A minibinder for a bacterial Rieske domain-containing protein

The target is a bacterial Rieske domain-containing protein, or possibly one domain of it: MWTRKMIRGMKIPRGEGQIEGGSGMGRVSAGNKLNEGEMRVLDIEGTKVSIAAAGGSLYAFDDACTHMGCSLGEGQLEGTTVTCPCHGSQFDVTSGAVIRGPAQQPVRVRSVQIEGDDLLVES

The starting design is a minibinder of 83 residues: PPHYTREEIRELIRTAIEDSENFLREGGFMIKIQKRYIDKLRRMVEELPEEELSEEDRKYFLERLEQLEKLYNEAVEEKRRAQ

Predicted complex (target, then binder):
Amino acid sequence: MWTRKMIRGMKIPRGEGQIEGGSGMGRVSAGNKLNEGEMRVLDIEGTKVSIAAAGGSLYAFDDACTHMGCSLGEGQLEGTTVTCPCHGSQFDVTSGAVIRGPAQQPVRVRSVQIEGDDLLVES
Amino acid sequence: PPHYTREEIRELIRTAIEDSENFLREGGFMIKIQKRYIDKLRRMVEELPEEELSEEDRKYFLERLEQLEKLYNEAVEEKRRAQ
Repeated sequence: MWTRKMIRGMKIPRGEGQIEGGSGMGRVSAGNKLNEGEMRVLDIEGTKVSIAAAGGSLYAFDDACTHMGCSLGEGQLEGTTVTCPCHGSQFDVTSGAVIRGPAQQPVRVRSVQIEGDDLLVES
Repeated sequence: PPHYTREEIRELIRTAIEDSENFLREGGFMIKIQKRYIDKLRRMVEELPEEELSEEDRKYFLERLEQLEKLYNEAVEEKRRAQ
């Protein structure tokens, strides 16, 4: 069972993308301020979503790298480029576009809004 | 939840190891997180039941993982010396 959970975290590149989640916005506490260049991984209704502070803006995207499912939010952010810590895939956090492989599919970006002490994230 | 065939699992593991090696050879920079990923991959190879990963493939991948871990340790030492 534990091992099958690990396999679920790895994606097989066969054109099956992420299944779109439900419609609407998930709400989570904003927590401590996120400084420029920092990221945080959120759990929104069972889905891991990364947020990144870049260029004075806040961006949200699926945490799972499209290559093998590693956490992008645990990687490195330089400007608007996130680098996956496992294999070095790079994505543009503003669009989700692949900048550098081995990943070949974009990461899903999500709208995110600050509302008081909360974050509203597209779910 | 997805159900993977033996062939799909073999290819997934092979690719994960190969891409980890390539990233380390390029001078990969997230050393601690790479270790955690490699440890997870080793646990998966050790713990998958035979119906999902053949014993022949398990032995092969454990040998590949030993080589990957050696490469990782060399990368850590090289980074430490550069500081």

The site is formed mostly by target loops. It includes His67, Met68 and Cys70, and the stretch Pro85, Cys86, His87 and Gly88, along with the charged Glu74 and Arg100 and an N-terminal segment that mixes hydrophobic and basic side chains. The binder meets this surface with two helices and their adjoining loops. All structures here are predictions, and every effect on binding is computed from them rather than measured. Each step makes a substitution in the working design, the best design up to that point, and is compared with it.

The first step is Met30→Gln, and the modelled interaction gets stronger. In the loop between the binder's helices, methionine rests against target Gly75 and Pro85. Glutamine only brushes these residues and target Glu74 and Gln76, while the binder's Phe29 loses contact with target Gln76 and Thr83. An amide may suit this partly polar patch, but the contacts alone do not explain the gain. Gln30 enters the working design.

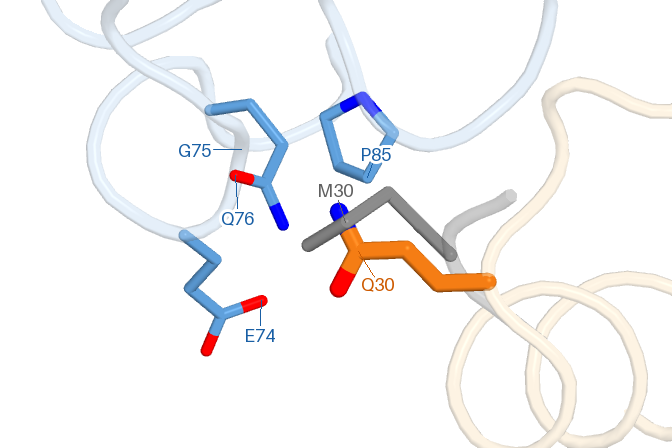
Met30→Gln beside target Glu74, Gly75, Gln76 and Pro85, with the old side chain in gray, the new one in orange and target residues in blue. The close-ups each come from a single predicted structure, whose polar contacts are dashed; a bond that most other predictions lack is treated as absent in the text.

With Tyr37→Asp, the modelled interaction becomes much weaker. The tyrosine extends from the second helix to lie against target Met10, Cys70, Cys86 and His87, whereas the aspartate variant cannot be placed reliably on the target. Sulfur-containing side chains and a histidine ring are good partners for an aromatic face, which a short carboxylate probably cannot replace. Tyr37 stays.

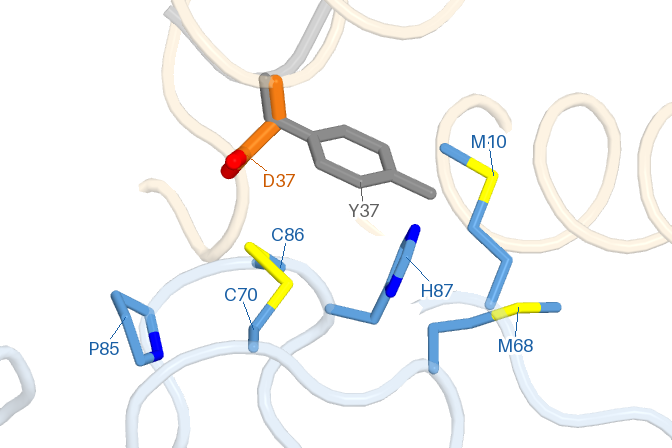
Tyr37→Asp laid onto the earlier pose, among target Met10, Cys70, Cys86 and His87.

Gln34→Glu, also in the second helix, weakens the modelled interaction sharply. The glutamine makes only glancing contact with target Pro85 and Cys86, yet with glutamate the prediction finds no convincing arrangement. The two side chains are nearly the same shape, so the likely cause is the added charge or the loss of the amide's hydrogen-bond donor. The substitution is dropped.

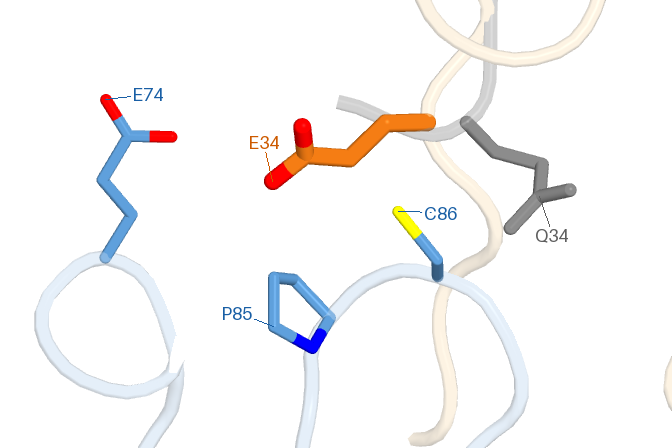
Gln34→Glu overlaid on the earlier pose, near target Glu74, Pro85 and Cys86.

The next step, Glu26→Asp, gives a weaker modelled interaction. From the first helix, glutamate forms a salt bridge with target Arg100, while aspartate keeps no lasting contact with the target. The charge is the same but the side chain is one methylene shorter, which suggests that the bridge depends on reach. Glu26 is retained.

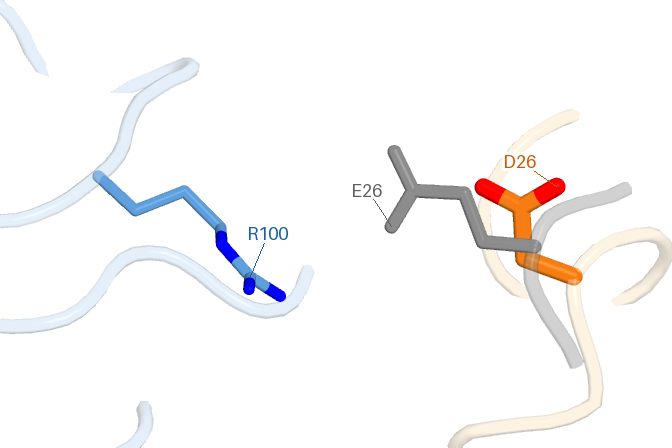
Glu26→Asp, shown with target Arg100.

Gln30→Val returns to the connecting loop and makes the modelled interaction far weaker. Glutamine's light contacts with target Glu74, Gly75, Gln76 and Pro85 give way to an uncertain placement of the binder. Methionine and glutamine are both long and flexible, whereas valine is short and branches next to the backbone, so it may lack reach or restrict the loop's shape. The working design keeps Gln30.

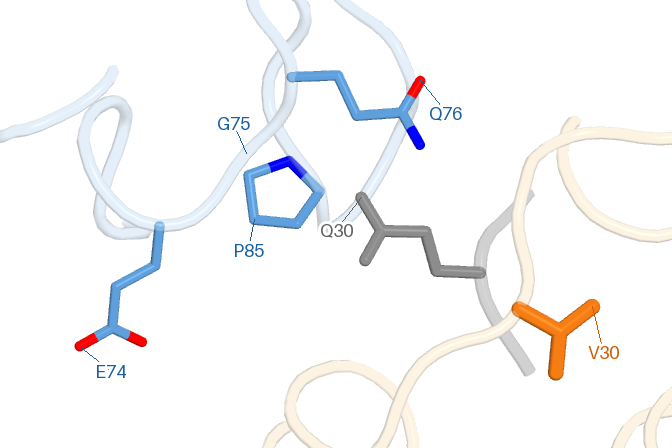
Gln30→Val next to target Glu74, Gly75, Gln76 and Pro85.

After Tyr4→Met, the modelled interaction is much weaker. This tyrosine, in the binder's N-terminal loop, lies against target Ile7, Arg8, Ile12 and Arg14, and the methionine variant has no dependable binding geometry. A broad, rigid ring can cover both isoleucines and the aliphatic stems of arginines, and a thin, flexible chain presumably does so less well. Tyr4 remains.

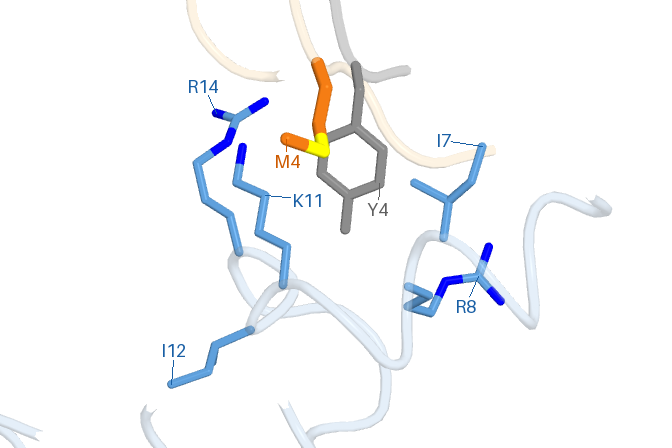
Tyr4→Met with target Ile7, Arg8, Lys11, Ile12 and Arg14.

Gly28→Arg, in the connecting loop, strengthens the modelled interaction. Glycine has no persistent target contact, but arginine hydrogen-bonds to the backbone of target Gly88 and lies along target Arg100. This brings like charges close together, a cost that the hydrogen bond and packing appear to outweigh. Elsewhere, binder Ala16 gains contact with target Met68, binder Tyr37 forms a hydrogen bond to target His87, and binder Met44 exchanges target Trp2 for Met6. These adjustments may contribute too. Arg28 is carried forward with Gln30.

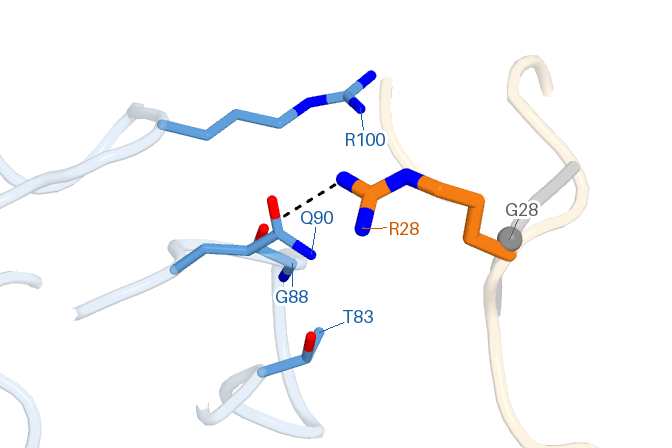
Gly28→Arg near target Thr83, Gly88, Gln90 and Arg100.

Asp19→Thr follows, and the modelled interaction weakens greatly. On the first helix, the aspartate hydrogen-bonds to target His67 and fits against that residue, His87 and Pro102. With threonine, no well-defined complex emerges. Its hydroxyl can form hydrogen bonds, but probably lacks the reach and charge that suit a carboxylate to these histidines. Asp19 is kept.

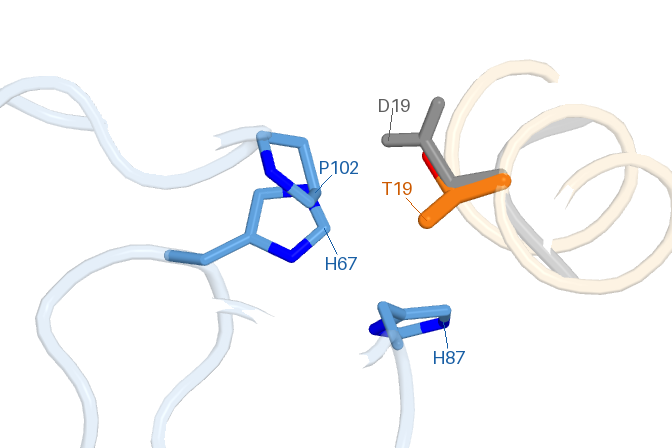
Asp19→Thr superimposed on the earlier pose, with target His67, His87 and Pro102.

The substitution Tyr37→Val leaves the modelled interaction far weaker. Tyrosine covers target Cys70, Cys86 and His87 and hydrogen-bonds to the histidine, while valine reaches only Cys86. The binder also shifts, so that its Tyr4 and Glu8 leave target Ile12 and its Thr15 leaves target Met68. Since a small hydrophobic residue fares badly here, as a small charged one does, the ring's broad surface seems to matter. Valine is not adopted.

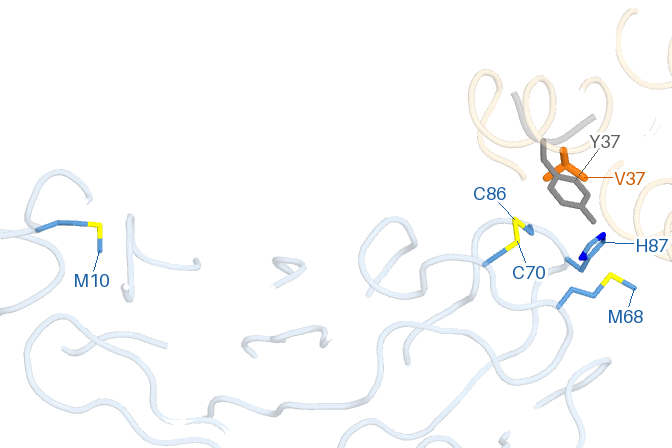
Tyr37→Val among target Met10, Met68, Cys70, Cys86 and His87.

With Ala16→Asp in the first helix, the modelled interaction grows stronger. Alanine touches target Met68, and aspartate preserves that contact while adding a hydrogen bond to target His87. The binder settles differently, bringing its Leu12 and Ile13 against target Trp2 and its Tyr37 against target Met1. In exchange, binder Tyr4 and Glu8 part from target Ile12, and Tyr37 gives up its own hydrogen bond to His87. A carboxylate is a good acceptor for a histidine NH, so the new bond is a plausible source of the gain, although its effect cannot be separated from the repacking. Asp16 joins Arg28 and Gln30 in the working design.

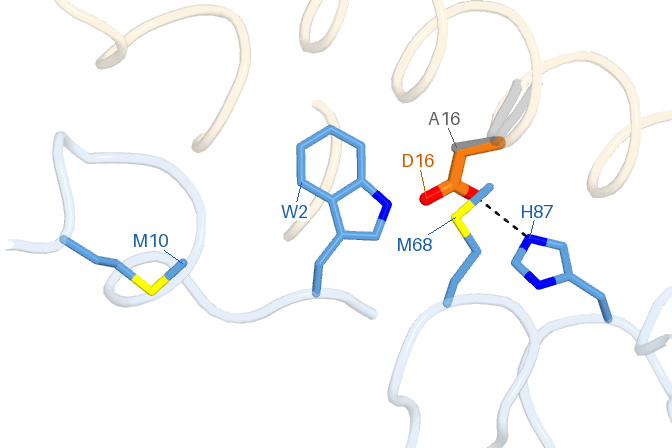
Ala16→Asp with target Trp2, Met10, Met68 and His87.

Leu24→Ile leaves the modelled interaction essentially unchanged. Neither isomer makes sustained contact with the target from this position in the first helix, which may be why the exchange is tolerated. A salt bridge appears between binder Arg36 and target Glu74, without a clear overall benefit. The working design keeps Leu24.

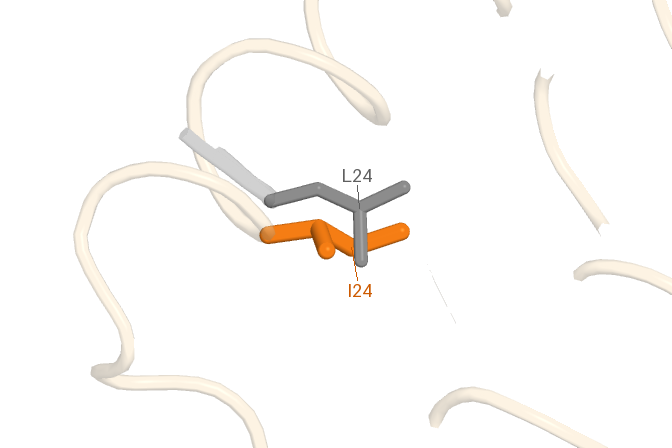
Leu24→Ile, with no target residue near enough to be drawn.

Ser20→Tyr produces a much weaker modelled interaction. The serine, a helical turn from binder Asp16, hydrogen-bonds to target His87, whereas the tyrosine variant finds no reliable fit. Tyrosine also has a hydroxyl, but carries it at the far end of a ring, probably too far out for the same bond and with too much bulk for the space. Ser20 stays.

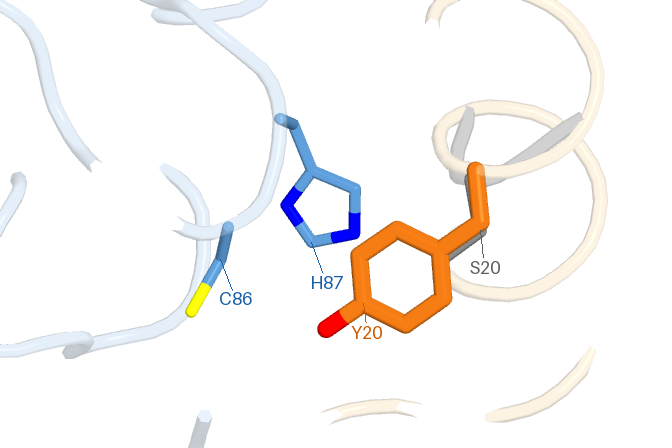
Ser20→Tyr laid onto the earlier pose, beside target Cys86 and His87.

Glu47→Arg reverses a charge on the second helix, and the modelled interaction stays about the same. Glutamate only grazes target Arg4, and arginine has no regular partner on the target. The position seems too peripheral for its charge to count for much. The substitution is not carried forward.

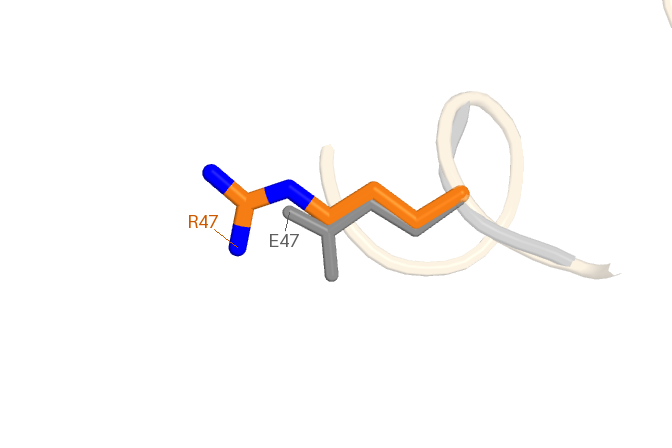
Glu47→Arg, with the old binder laid onto the new pose and no target residue close enough to show.

Under Tyr37→Met, the modelled interaction becomes far weaker. In the working design the ring contacts target Met1, Cys70, Cys86 and His87, but with methionine the binder's position is uncertain. A long hydrophobic side chain thus joins aspartate and valine as a poor replacement, pointing to a need for tyrosine's flat ring and perhaps its hydroxyl. Tyr37 is again retained.

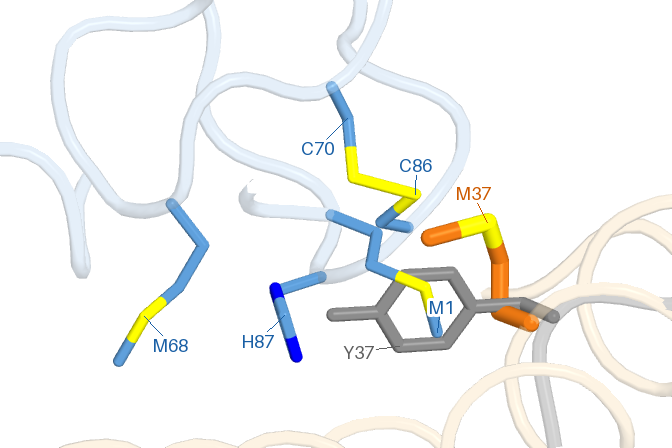
Tyr37→Met overlaid on the earlier pose, with target Met1, Met68, Cys70, Cys86 and His87.

Leu12→Ile, in the first helix, makes little difference to the strength of the modelled interaction. Leucine sits against target Trp2 and Met68, while isoleucine meets the target's Met10 and Ile12. Binder Tyr4 gains packing against target Arg8 and a hydrogen bond to its backbone, but binder Ile13 loses target Trp2, and binder Tyr37 and Lys40 lose target Met1. The target's N-terminal segment appears to offer alternative contacts of similar value. Leu12 remains.

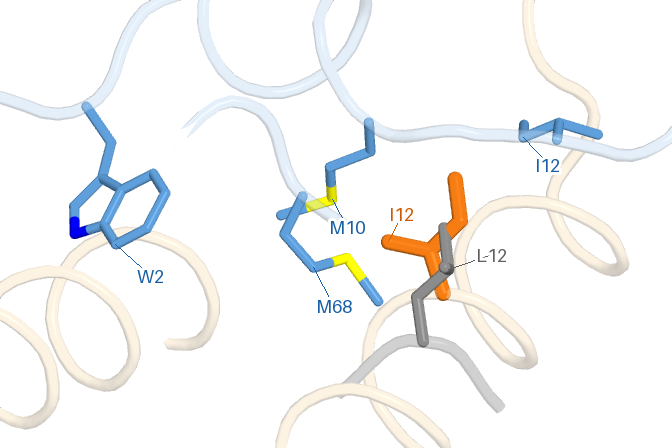
Binder Leu12→Ile among the target's Trp2, Met10, Ile12 and Met68.

Next comes Ser20→Asn, which greatly weakens the modelled interaction. Where serine holds a hydrogen bond to target His87, asparagine yields no trustworthy model of the complex. Asparagine is polar and much smaller than tyrosine, so even a modest increase in size, or a change in bonding geometry, may be too much here. The serine is kept.

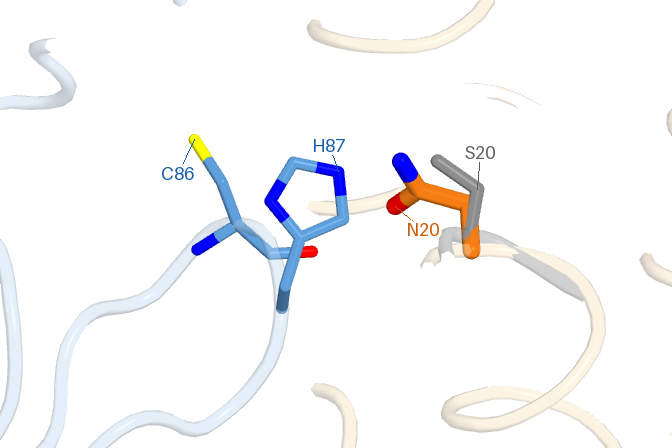
Ser20→Asn superimposed on the earlier pose, near target Cys86 and His87.

With Phe23→Tyr, the modelled interaction holds roughly level. Either ring projects from the first helix onto target Cys86, His87 and Gly88. The shared aromatic face evidently supplies the contact, and the added hydroxyl seems neither to help nor to obstruct. Phe23 stays in the working design.

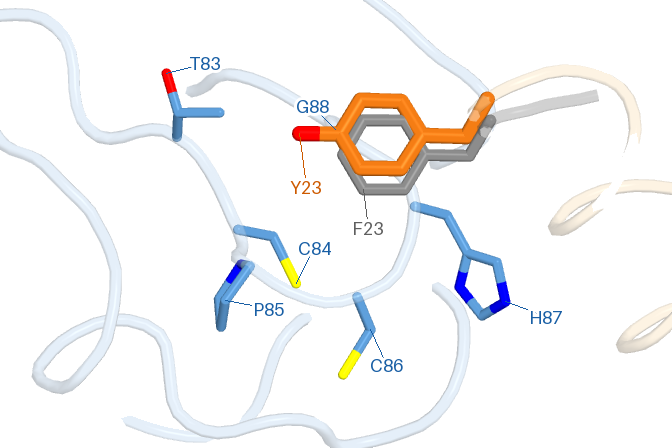
Phe23→Tyr alongside the target stretch from Thr83 to Gly88.

Glu26→Asn makes the modelled interaction much weaker. Glutamate pairs with target Arg100, while the asparagine variant cannot be positioned with any certainty. Aspartate, which sacrifices length, does less harm than asparagine, which sacrifices length and charge, so both properties probably contribute. Glu26 is retained.

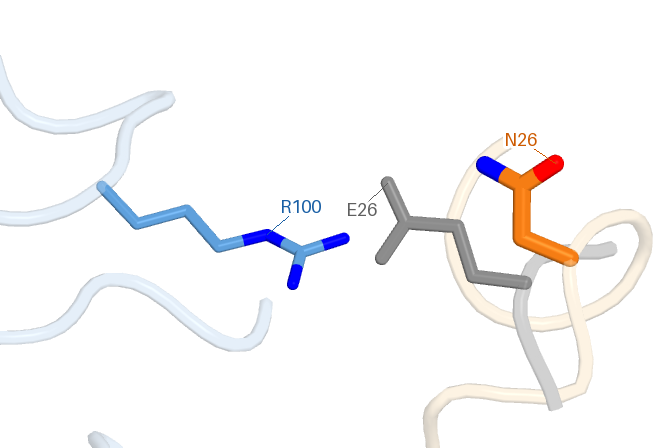
Glu26→Asn laid onto the earlier pose, with target Arg100.

The best design overall combines Ala16→Asp, Gly28→Arg and Met30→Gln. Its modelled interaction is far stronger than that of the starting design, and its interface is predicted with confidence. Its sequence is: PPHYTREEIRELIRTDIEDSENFLREGRFQIKIQKRYIDKLRRMVEELPEEELSEEDRKYFLERLEQLEKLYNEAVEEKRRAQ

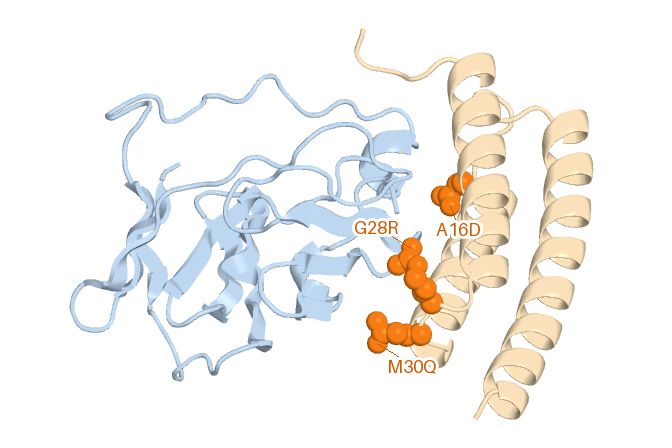
The whole final complex, with the target in pale blue, the binder in pale orange and the side chains that differ from the start as orange spheres.

Against this target, the predictions favor a binder that surrounds His87 with short polar side chains and aromatic rings. On the binder, Asp16 and Ser20 hydrogen-bond to that histidine, Asp19 bonds to target His67, and the rings at 23 and 37 cover target Cys86 and His87. Position 23 accepts phenylalanine or tyrosine, whereas position 37 tolerates none of the nonaromatic replacements tried.

Around this core, the models favor long polar side chains on the binder: glutamate at 26 to reach target Arg100, arginine at 28 for the backbone of target Gly88, and glutamine at 30 against target Gln76. Glutamine is also favored at 34, where it hydrogen-bonds to the backbone of target Cys86 in the final complex. Toward the target's N-terminal segment, binder position 4 prefers tyrosine to methionine, while 12 takes leucine or isoleucine. Positions 24 and 47 are indifferent to the substitutions tried. The changes the predictions discourage are removing the ring at 4 or 37, enlarging Ser20, trading the carboxylate at 19 for a hydroxyl, shortening Glu26 (especially with loss of its charge), placing valine at 30 and introducing an acid at 34.